Q: The target is an antibiotic biosynthesis monooxygenase from Burkholderiaceae, and the binder is an antibody Fv.

Target sequence: MKDRFAAVVHLKIKPEKLDRIKALLSDVGDAMSAEKEFVHAWVHHSKDDPTSLVIYEAWSCDIDYFMENLFSKPYRKTYEAEIASALREERNIEVLDYVQSYPGRRES

Starting design: VH: EVQLVESGAEVKKPGSSVKVSCKASGYTFNDHPIHWVRQAPGQGLEWMGGIVPPYNYPYYAQKFQGRVTITADESTSTAYMELSSLRSEDTAVYYCARQATFFTPELDVWGQGTTVTVSS VL: QSALTQPASVSGSLGQSVTISCTGTSSEVGNLEGVSWYQQHPGKAPNLMIYEDERASGVSNRFSGSKSGNTASLTISGLQAEDEADYYCSSRLGISNEVFGGGTKLTVL

Computed backbone of the complex, before any changes:
Amino acid sequence: MKDRFAAVVHLKIKPEKLDRIKALLSDVGDAMSAEKEFVHAWVHHSKDDPTSLVIYEAWSCDIDYFMENLFSKPYRKTYEAEIASALREERNIEVLDYVQSYPGRRES
Amino acid sequence: EVQLVESGAEVKKPGSSVKVSCKASGYTFNDHPIHWVRQAPGQGLEWMGGIVPPYNYPYYAQKFQGRVTITADESTSTAYMELSSLRSEDTAVYYCARQATFFTPELDVWGQGTTVTVSS
Amino acid sequence: QSALTQPASVSGSLGQSVTISCTGTSSEVGNLEGVSWYQQHPGKAPNLMIYEDERASGVSNRFSGSKSGNTASLTISGLQAEDEADYYCSSRLGISNEVFGGGTKLTVL
């Protein structure tokens, strides 16, 4: 039985849309962080291309629960409405199954 | 022009499978879920399931769970529906349809329909 | 039976108005959400007419949709011969489940 999943999202954003999409991602991320099933997310850009974002997100629910209960949350609406026209290529989302974790030492 | 074009008519024997394709054009494939709806002769519309392409996540009506597989190939902008263990009552026209947005359920564009006939 | 009930048929004379109802019929339905209306002529694919109270692109203003509680209504005014067709409502019941009503045959007299 799966009780968690993660996803890696690749966004290749048109340069003129980058600031707008980063603002929308910030709004979604702030709202998502209040969901009890949200574990964390890291947003990075490619070292050589600031318009290519990579998002790793982890959830303490399975993908079925996410798609049923979290994907359609109103706070995602503006981002989902604008993202496709802001991209140079269709976004790539890879849904990941849990294998194993290596938590860092808890010293602080 | 936004279009969904389905594969051609199929004649199948009971117990076999059918795979219908739905080629999308004129829009960004990953922005719109695709649904499959069938209609037996003289009958109403029956929802079978759909797929959310960015997540490659299929949904299935309970009636068809275990017999239907819905997939999408983003590189060809094509959705597929495969129905297995066919019976005579699966004889129907199979439509693909596009959902208007991720947040509203209306099906704003439909394929022309694929007739599947299951007979011995 | 379908969780959405429509009358099997309705009729009206040229130039008149008709209303087709769509009612949620089980405890699972609650209030209807996201109601769509589709027109289907014989041998053709369905065509989206209305989502909630908004007409799809290119749909005549003779078509209107409304909802009260668990009943949605499609009203067609100024009936024309080409309005003779089957009409289906649909709703998203629950989070990821779509359902269609049984359909209504409209006859224009």

How does this design sit on the target?

A: The structures and outcomes here are a model's predictions, plausible but not checked by measurement. HC and LC mark the binder's heavy and light chains, each numbered sequentially.

In CDR-H2, HC Val52, Tyr55 and Tyr57 cover a largely hydrophobic patch formed by target Ile63, Phe66, Met67, Phe71 and Ile93, with HC Pro54 against target Arg91. In CDR-H3, HC Phe102 and Phe103 lie along the target's loop and helix from Phe71 to Glu80. HC Asn30 meets target Glu90, while LC Ile95 and Ser96 meet target Glu68.

Q: Does LC Ile95 to Asn, in CDR-L3, give the target a stronger partner than the starting design?

A: No, the predicted partner is about equivalent. Isoleucine rests against target Glu68, whereas asparagine hydrogen-bonds to that residue's backbone. One modest contact seems to replace another, and the starting design remains the current lead.

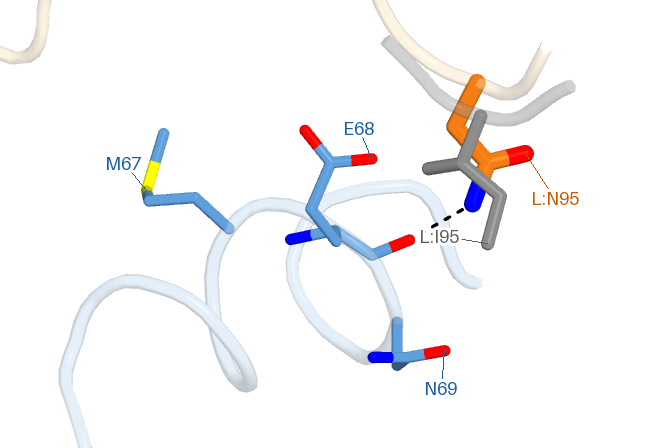
LC Ile95 to Asn beside target Met67, Glu68 and Asn69, with the old side chain gray, the new one orange and target residues blue. Throughout, dashed lines are the polar contacts of just the one model drawn; the text counts only contacts that most of the models share.

Q: Does HC Phe103 to Asp, in CDR-H3, affect binding?

A: It seems to: predicted binding weakens sharply. The phenyl ring lies across target Ser72, Arg76, Lys77 and Glu80, and with aspartate the binder has no reliable placement. Long charged side chains offer nonpolar stems for a ring to rest on, and a short carboxylate probably covers them poorly.

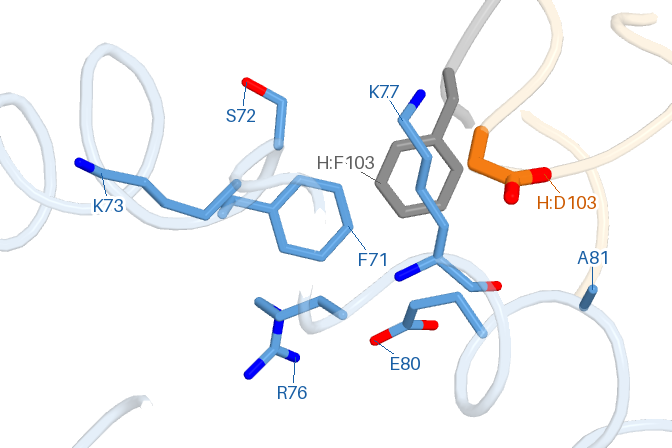
HC Phe103 to Asp among target Ser72, Arg76, Lys77 and Glu80.

Q: Predict the effect of HC Tyr55 to Phe, in CDR-H2, on complex formation.

A: Complex formation is predicted to be strongly disfavoured. The tyrosine nestles among target Phe66, Met67, Phe71 and Ile93 and hydrogen-bonds to target Arg76. Phenylalanine lacks only the hydroxyl, so that group appears important, but the variant's position is too uncertain to show why.

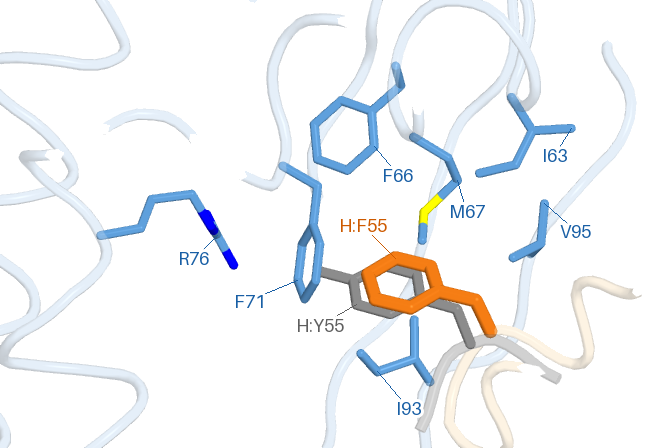
HC Tyr55 to Phe with target Phe66, Met67, Phe71, Arg76 and Ile93.

Q: Does the LC Ile95 to Phe variant bind more tightly or more loosely than the current lead?

A: More tightly, by prediction. Isoleucine touches only target Glu68, while phenylalanine also reaches target Met67. Methionine packs well against aromatic rings, which plausibly explains the gain. This variant becomes the current lead.

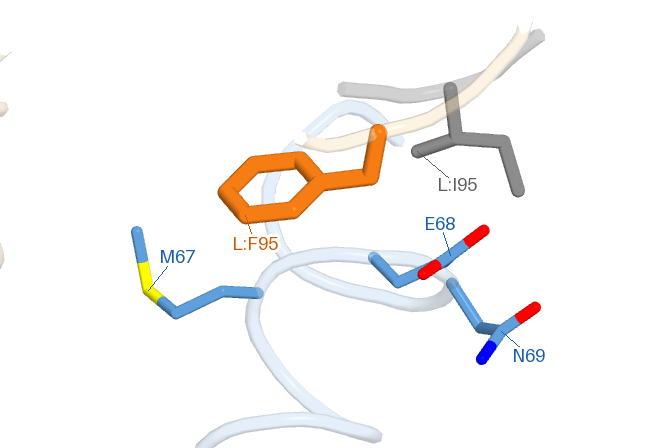
LC Ile95 to Phe beside target Met67, Glu68 and Asn69.

Q: Does HC Phe103 to Gln make a stronger partner?

A: No, a weaker one is predicted. Glutamine keeps contact with target Ser72, Lys77 and Glu80 and adds a hydrogen bond to the backbone of target Phe71, but it loses target Arg76. The new bond apparently falls short of replacing the ring's broad face, so HC Phe103 stays.

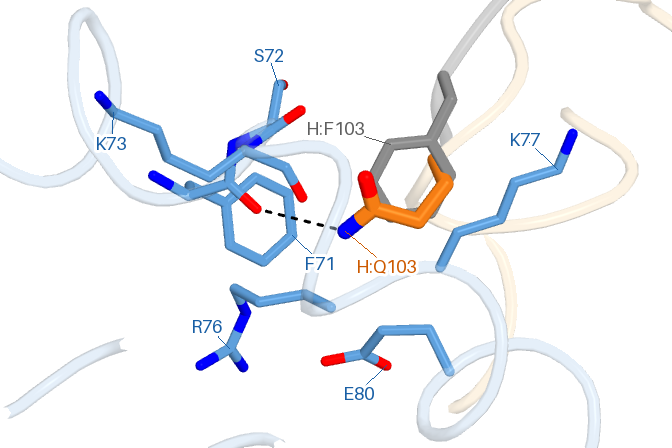
HC Phe103 to Gln with target Phe71, Ser72, Arg76, Lys77 and Glu80.

Q: Tell me whether HC Asn30 to Ile, in CDR-H1, affects binding.

A: It appears to: modelled binding is much weaker. Asparagine sits against target Glu90 and hydrogen-bonds to it, while the isoleucine variant finds no dependable fit. A branched, nonpolar side chain may be a poor match for this polar spot.

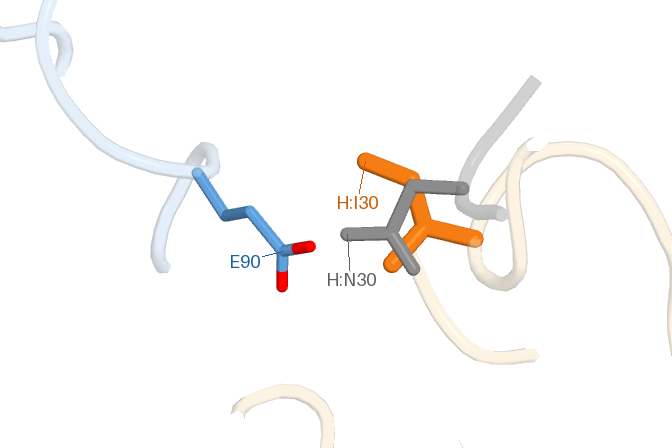
HC Asn30 to Ile next to target Glu90.

Q: What does HC Tyr57 to Asn, in CDR-H2, do to complex formation?

A: It is predicted to disfavour it heavily. Tyrosine lies on target Ile63, Asp64 and Met67 and hydrogen-bonds to that aspartate. The variant cannot be placed with confidence, but asparagine is probably too small to both cover this helix and reach the acid.

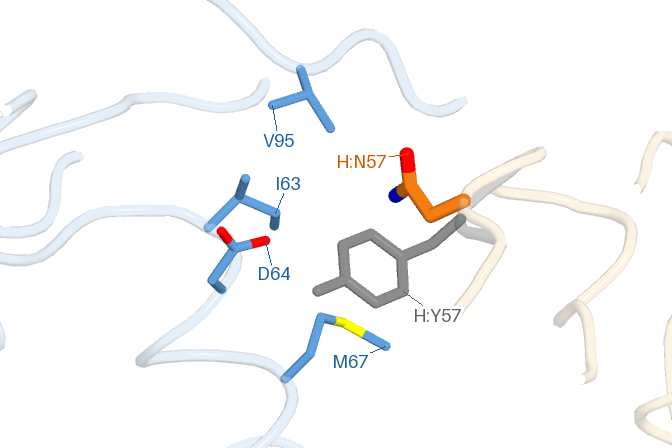
HC Tyr57 to Asn, laid onto the earlier design's pose, with target Ile63, Asp64 and Met67.

Q: Is binding tighter or looser with HC Phe103 to Glu?

A: Far looser, in the prediction. The ring's contacts with target Ser72, Arg76, Lys77 and Glu80 give way to no well-defined arrangement. Glutamate fares worse than the similarly sized glutamine, suggesting that negative charge is unwelcome near target Glu80 despite the two basic neighbours.

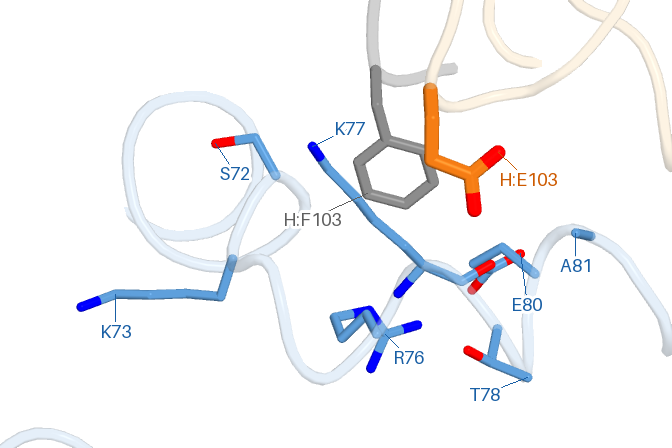
HC Phe103 to Glu among target Ser72, Arg76, Lys77 and Glu80.

Q: Does HC Thr101 to Ser, in CDR-H3, give the target a stronger partner?

A: Yes, a stronger one is predicted. Neither residue keeps a steady contact with the target, though elsewhere HC Thr28 now touches target Ala84. Removing a methyl group may let the loops settle differently, but local contacts do not explain the gain. HC Ser101 joins LC Phe95 in the current lead.

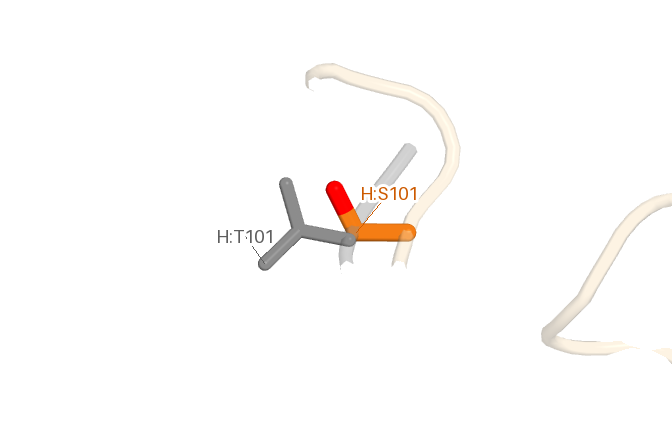
HC Thr101 to Ser, with no target residue close enough to be drawn.

Q: Does LC Gly34 to Asn, in CDR-L1, affect binding?

A: It doesn't appear to: predicted binding is about the same. Neither glycine nor asparagine engages the target consistently, so the added side chain seems merely tolerated. The current lead keeps glycine.

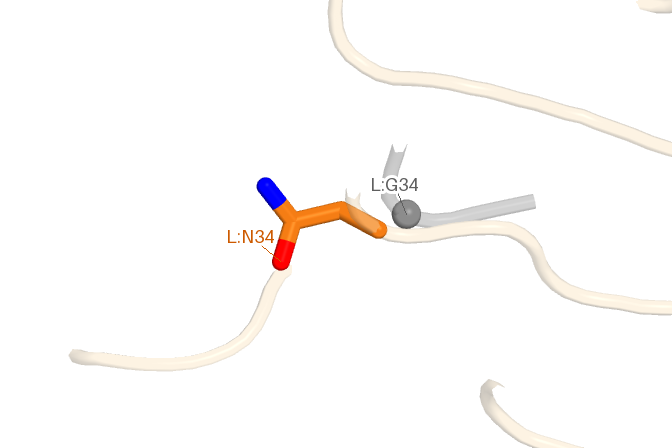
LC Gly34 to Asn, with no target residue near enough to show.

Q: Predict the outcome of HC Phe103 to Leu on complex formation.

A: Complex formation is expected to be strongly disfavoured. Leucine retains target Ser72 and Lys77 but gives up Arg76 and Glu80. HC Thr28 also parts from target Ala84, and HC Val52 from target Phe71. Hydrophobicity alone seems insufficient here, and the ring's reach and flat shape probably matter.

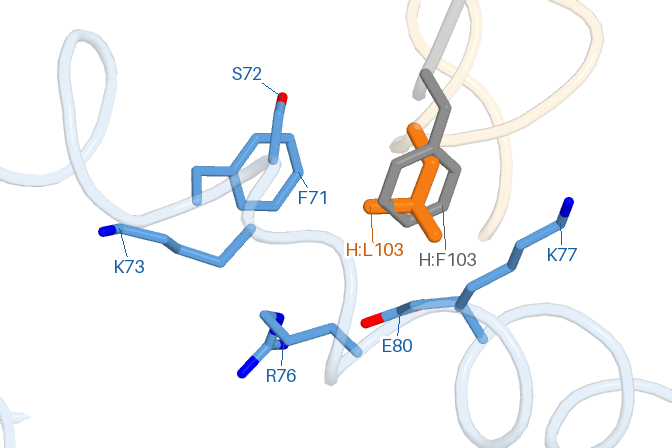
HC Phe103 to Leu with target Phe71, Ser72, Arg76, Lys77 and Glu80.

Q: Does the HC Asn30 to Arg variant bind more tightly or more loosely?

A: Much more loosely, as modelled. In the current lead, asparagine touches target Glu90 and hydrogen-bonds both to it and to the backbone of target Arg91. Arginine could in principle pair with the glutamate, yet no trustworthy arrangement emerges. It may be too long for the space, or repelled by target Arg91.

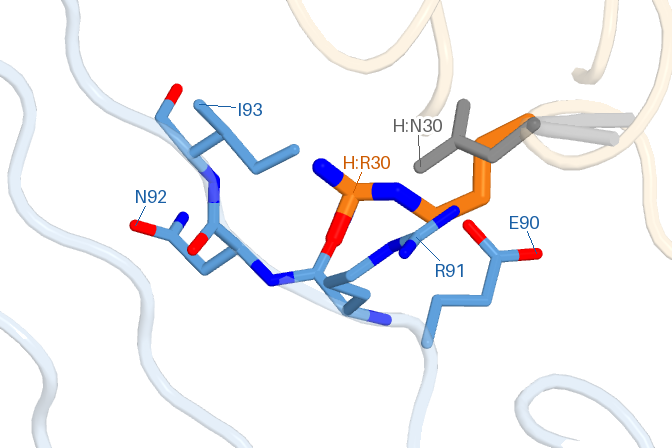
HC Asn30 to Arg near target Glu90, Arg91, Asn92 and Ile93.

Q: With LC Phe95 and HC Ser101 now in place, does HC Tyr55 to Phe make a stronger partner?

A: No, a far weaker one is predicted again. This time phenylalanine keeps the tyrosine's contacts with target Phe66, Met67, Phe71 and Ile93, and HC Val52 gains one with target Met67. The tyrosine in the current lead shows no hydrogen bond to target Arg76, so the contacts leave the hydroxyl's value unexplained.

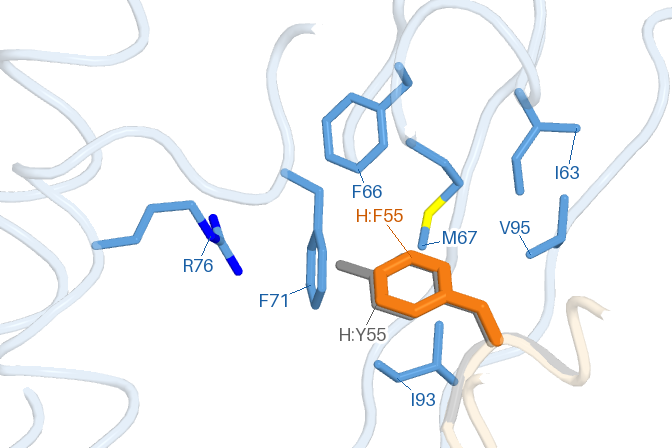
HC Tyr55 to Phe among target Phe66, Met67, Phe71 and Ile93.

Q: Tell me whether LC Phe95 to Asp affects binding.

A: It seems to: computed binding weakens greatly. Phenylalanine rests on target Met67 and Glu68, and its backbone hydrogen-bonds to the latter. With aspartate, the binder's placement is uncertain. Losing the ring while bringing an acid close to target Glu68 is a likely cause.

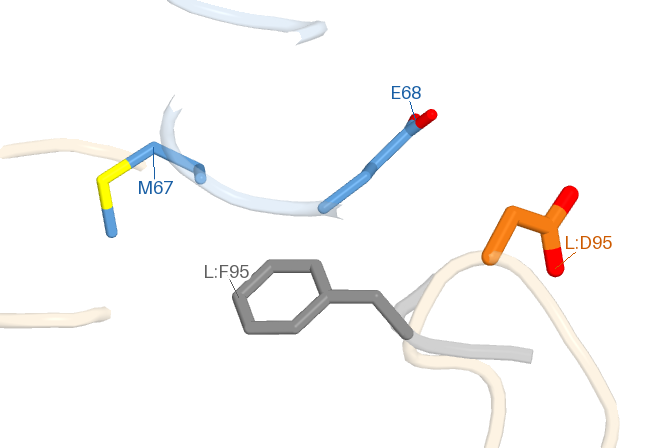
LC Phe95 to Asp beside target Met67 and Glu68.

Q: What does HC Pro54 to Leu, in CDR-H2, do to complex formation?

A: It is predicted to favour it strongly. In the current lead, proline only grazes target Arg91 and Ile93, whereas leucine sits against both, probably filling space between the arginine's stem and the isoleucine.

CDR-H1 contacts shift too. HC Asn30 trades its packing and side-chain hydrogen bond with target Glu90 for a bond through its own backbone, and HC Thr28 leaves target Ala84. This variant becomes the current lead.

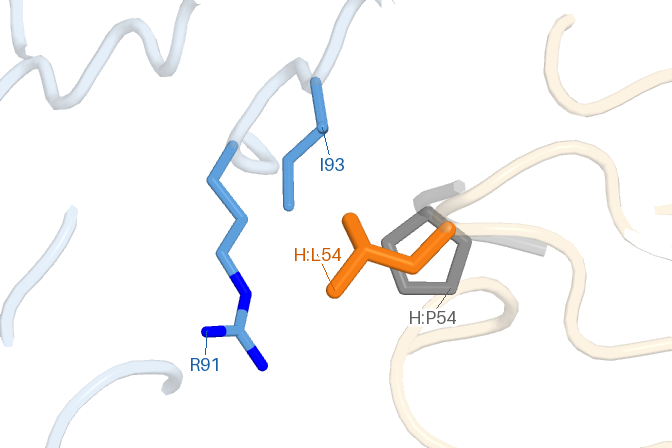
HC Pro54 to Leu beside target Arg91 and Ile93.

Q: Is binding tighter or looser with LC Phe95 to Glu?

A: Looser, by prediction. Glutamate still touches target Glu68 but loses the backbone hydrogen bond to it and the contact with target Met67. Like charges probably add to the cost, so phenylalanine stays.

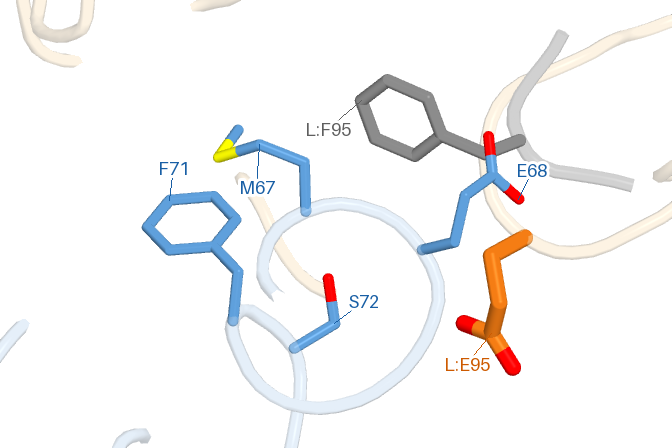
LC Phe95 to Glu with target Met67, Glu68, Phe71 and Ser72.

Q: Which design ranks highest overall?

A: The one combining LC Ile95 to Phe, HC Thr101 to Ser and HC Pro54 to Leu. It is predicted to bind far better than the start, and its interface is modelled with confidence.

Final design: VH: EVQLVESGAEVKKPGSSVKVSCKASGYTFNDHPIHWVRQAPGQGLEWMGGIVPLYNYPYYAQKFQGRVTITADESTSTAYMELSSLRSEDTAVYYCARQASFFTPELDVWGQGTTVTVSS VL: QSALTQPASVSGSLGQSVTISCTGTSSEVGNLEGVSWYQQHPGKAPNLMIYEDERASGVSNRFSGSKSGNTASLTISGLQAEDEADYYCSSRLGFSNEVFGGGTKLTVL

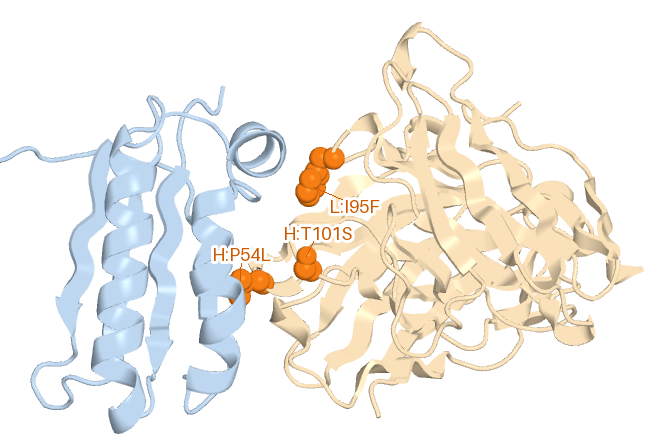
The whole final complex, with the target pale blue, the binder pale orange and the side chains that differ from the start as orange spheres.

Q: What does this target want from a binder?

A: The predictions favour broad aromatic coverage around target Met67 and Phe71. HC Tyr55 sits in that patch and fares much better with its hydroxyl, while HC Tyr57 combines packing with a hydrogen bond to target Asp64. HC Val52 and Phe102 also cover target Phe71, though no variant tests them.

Around this core, they favour phenylalanine at HC 103 to span target Ser72, Arg76, Lys77 and Glu80, phenylalanine at LC 95 to reach target Met67, and leucine at HC 54 against target Arg91 and Ile93. Serine is preferred to threonine at HC 101, apparently indirectly. At the polar edge, compact asparagine suits HC 30, and in the final design HC Thr28 touches target Glu90 while HC Asp31 forms a salt bridge with target Arg91.

The predictions argue against acids at HC 103 or LC 95, isoleucine or arginine at HC 30, and smaller replacements for the rings at HC 57 and 103. Even where the target's surface is charged, covering it with a well-fitting side chain tends to fare better than adding a charge.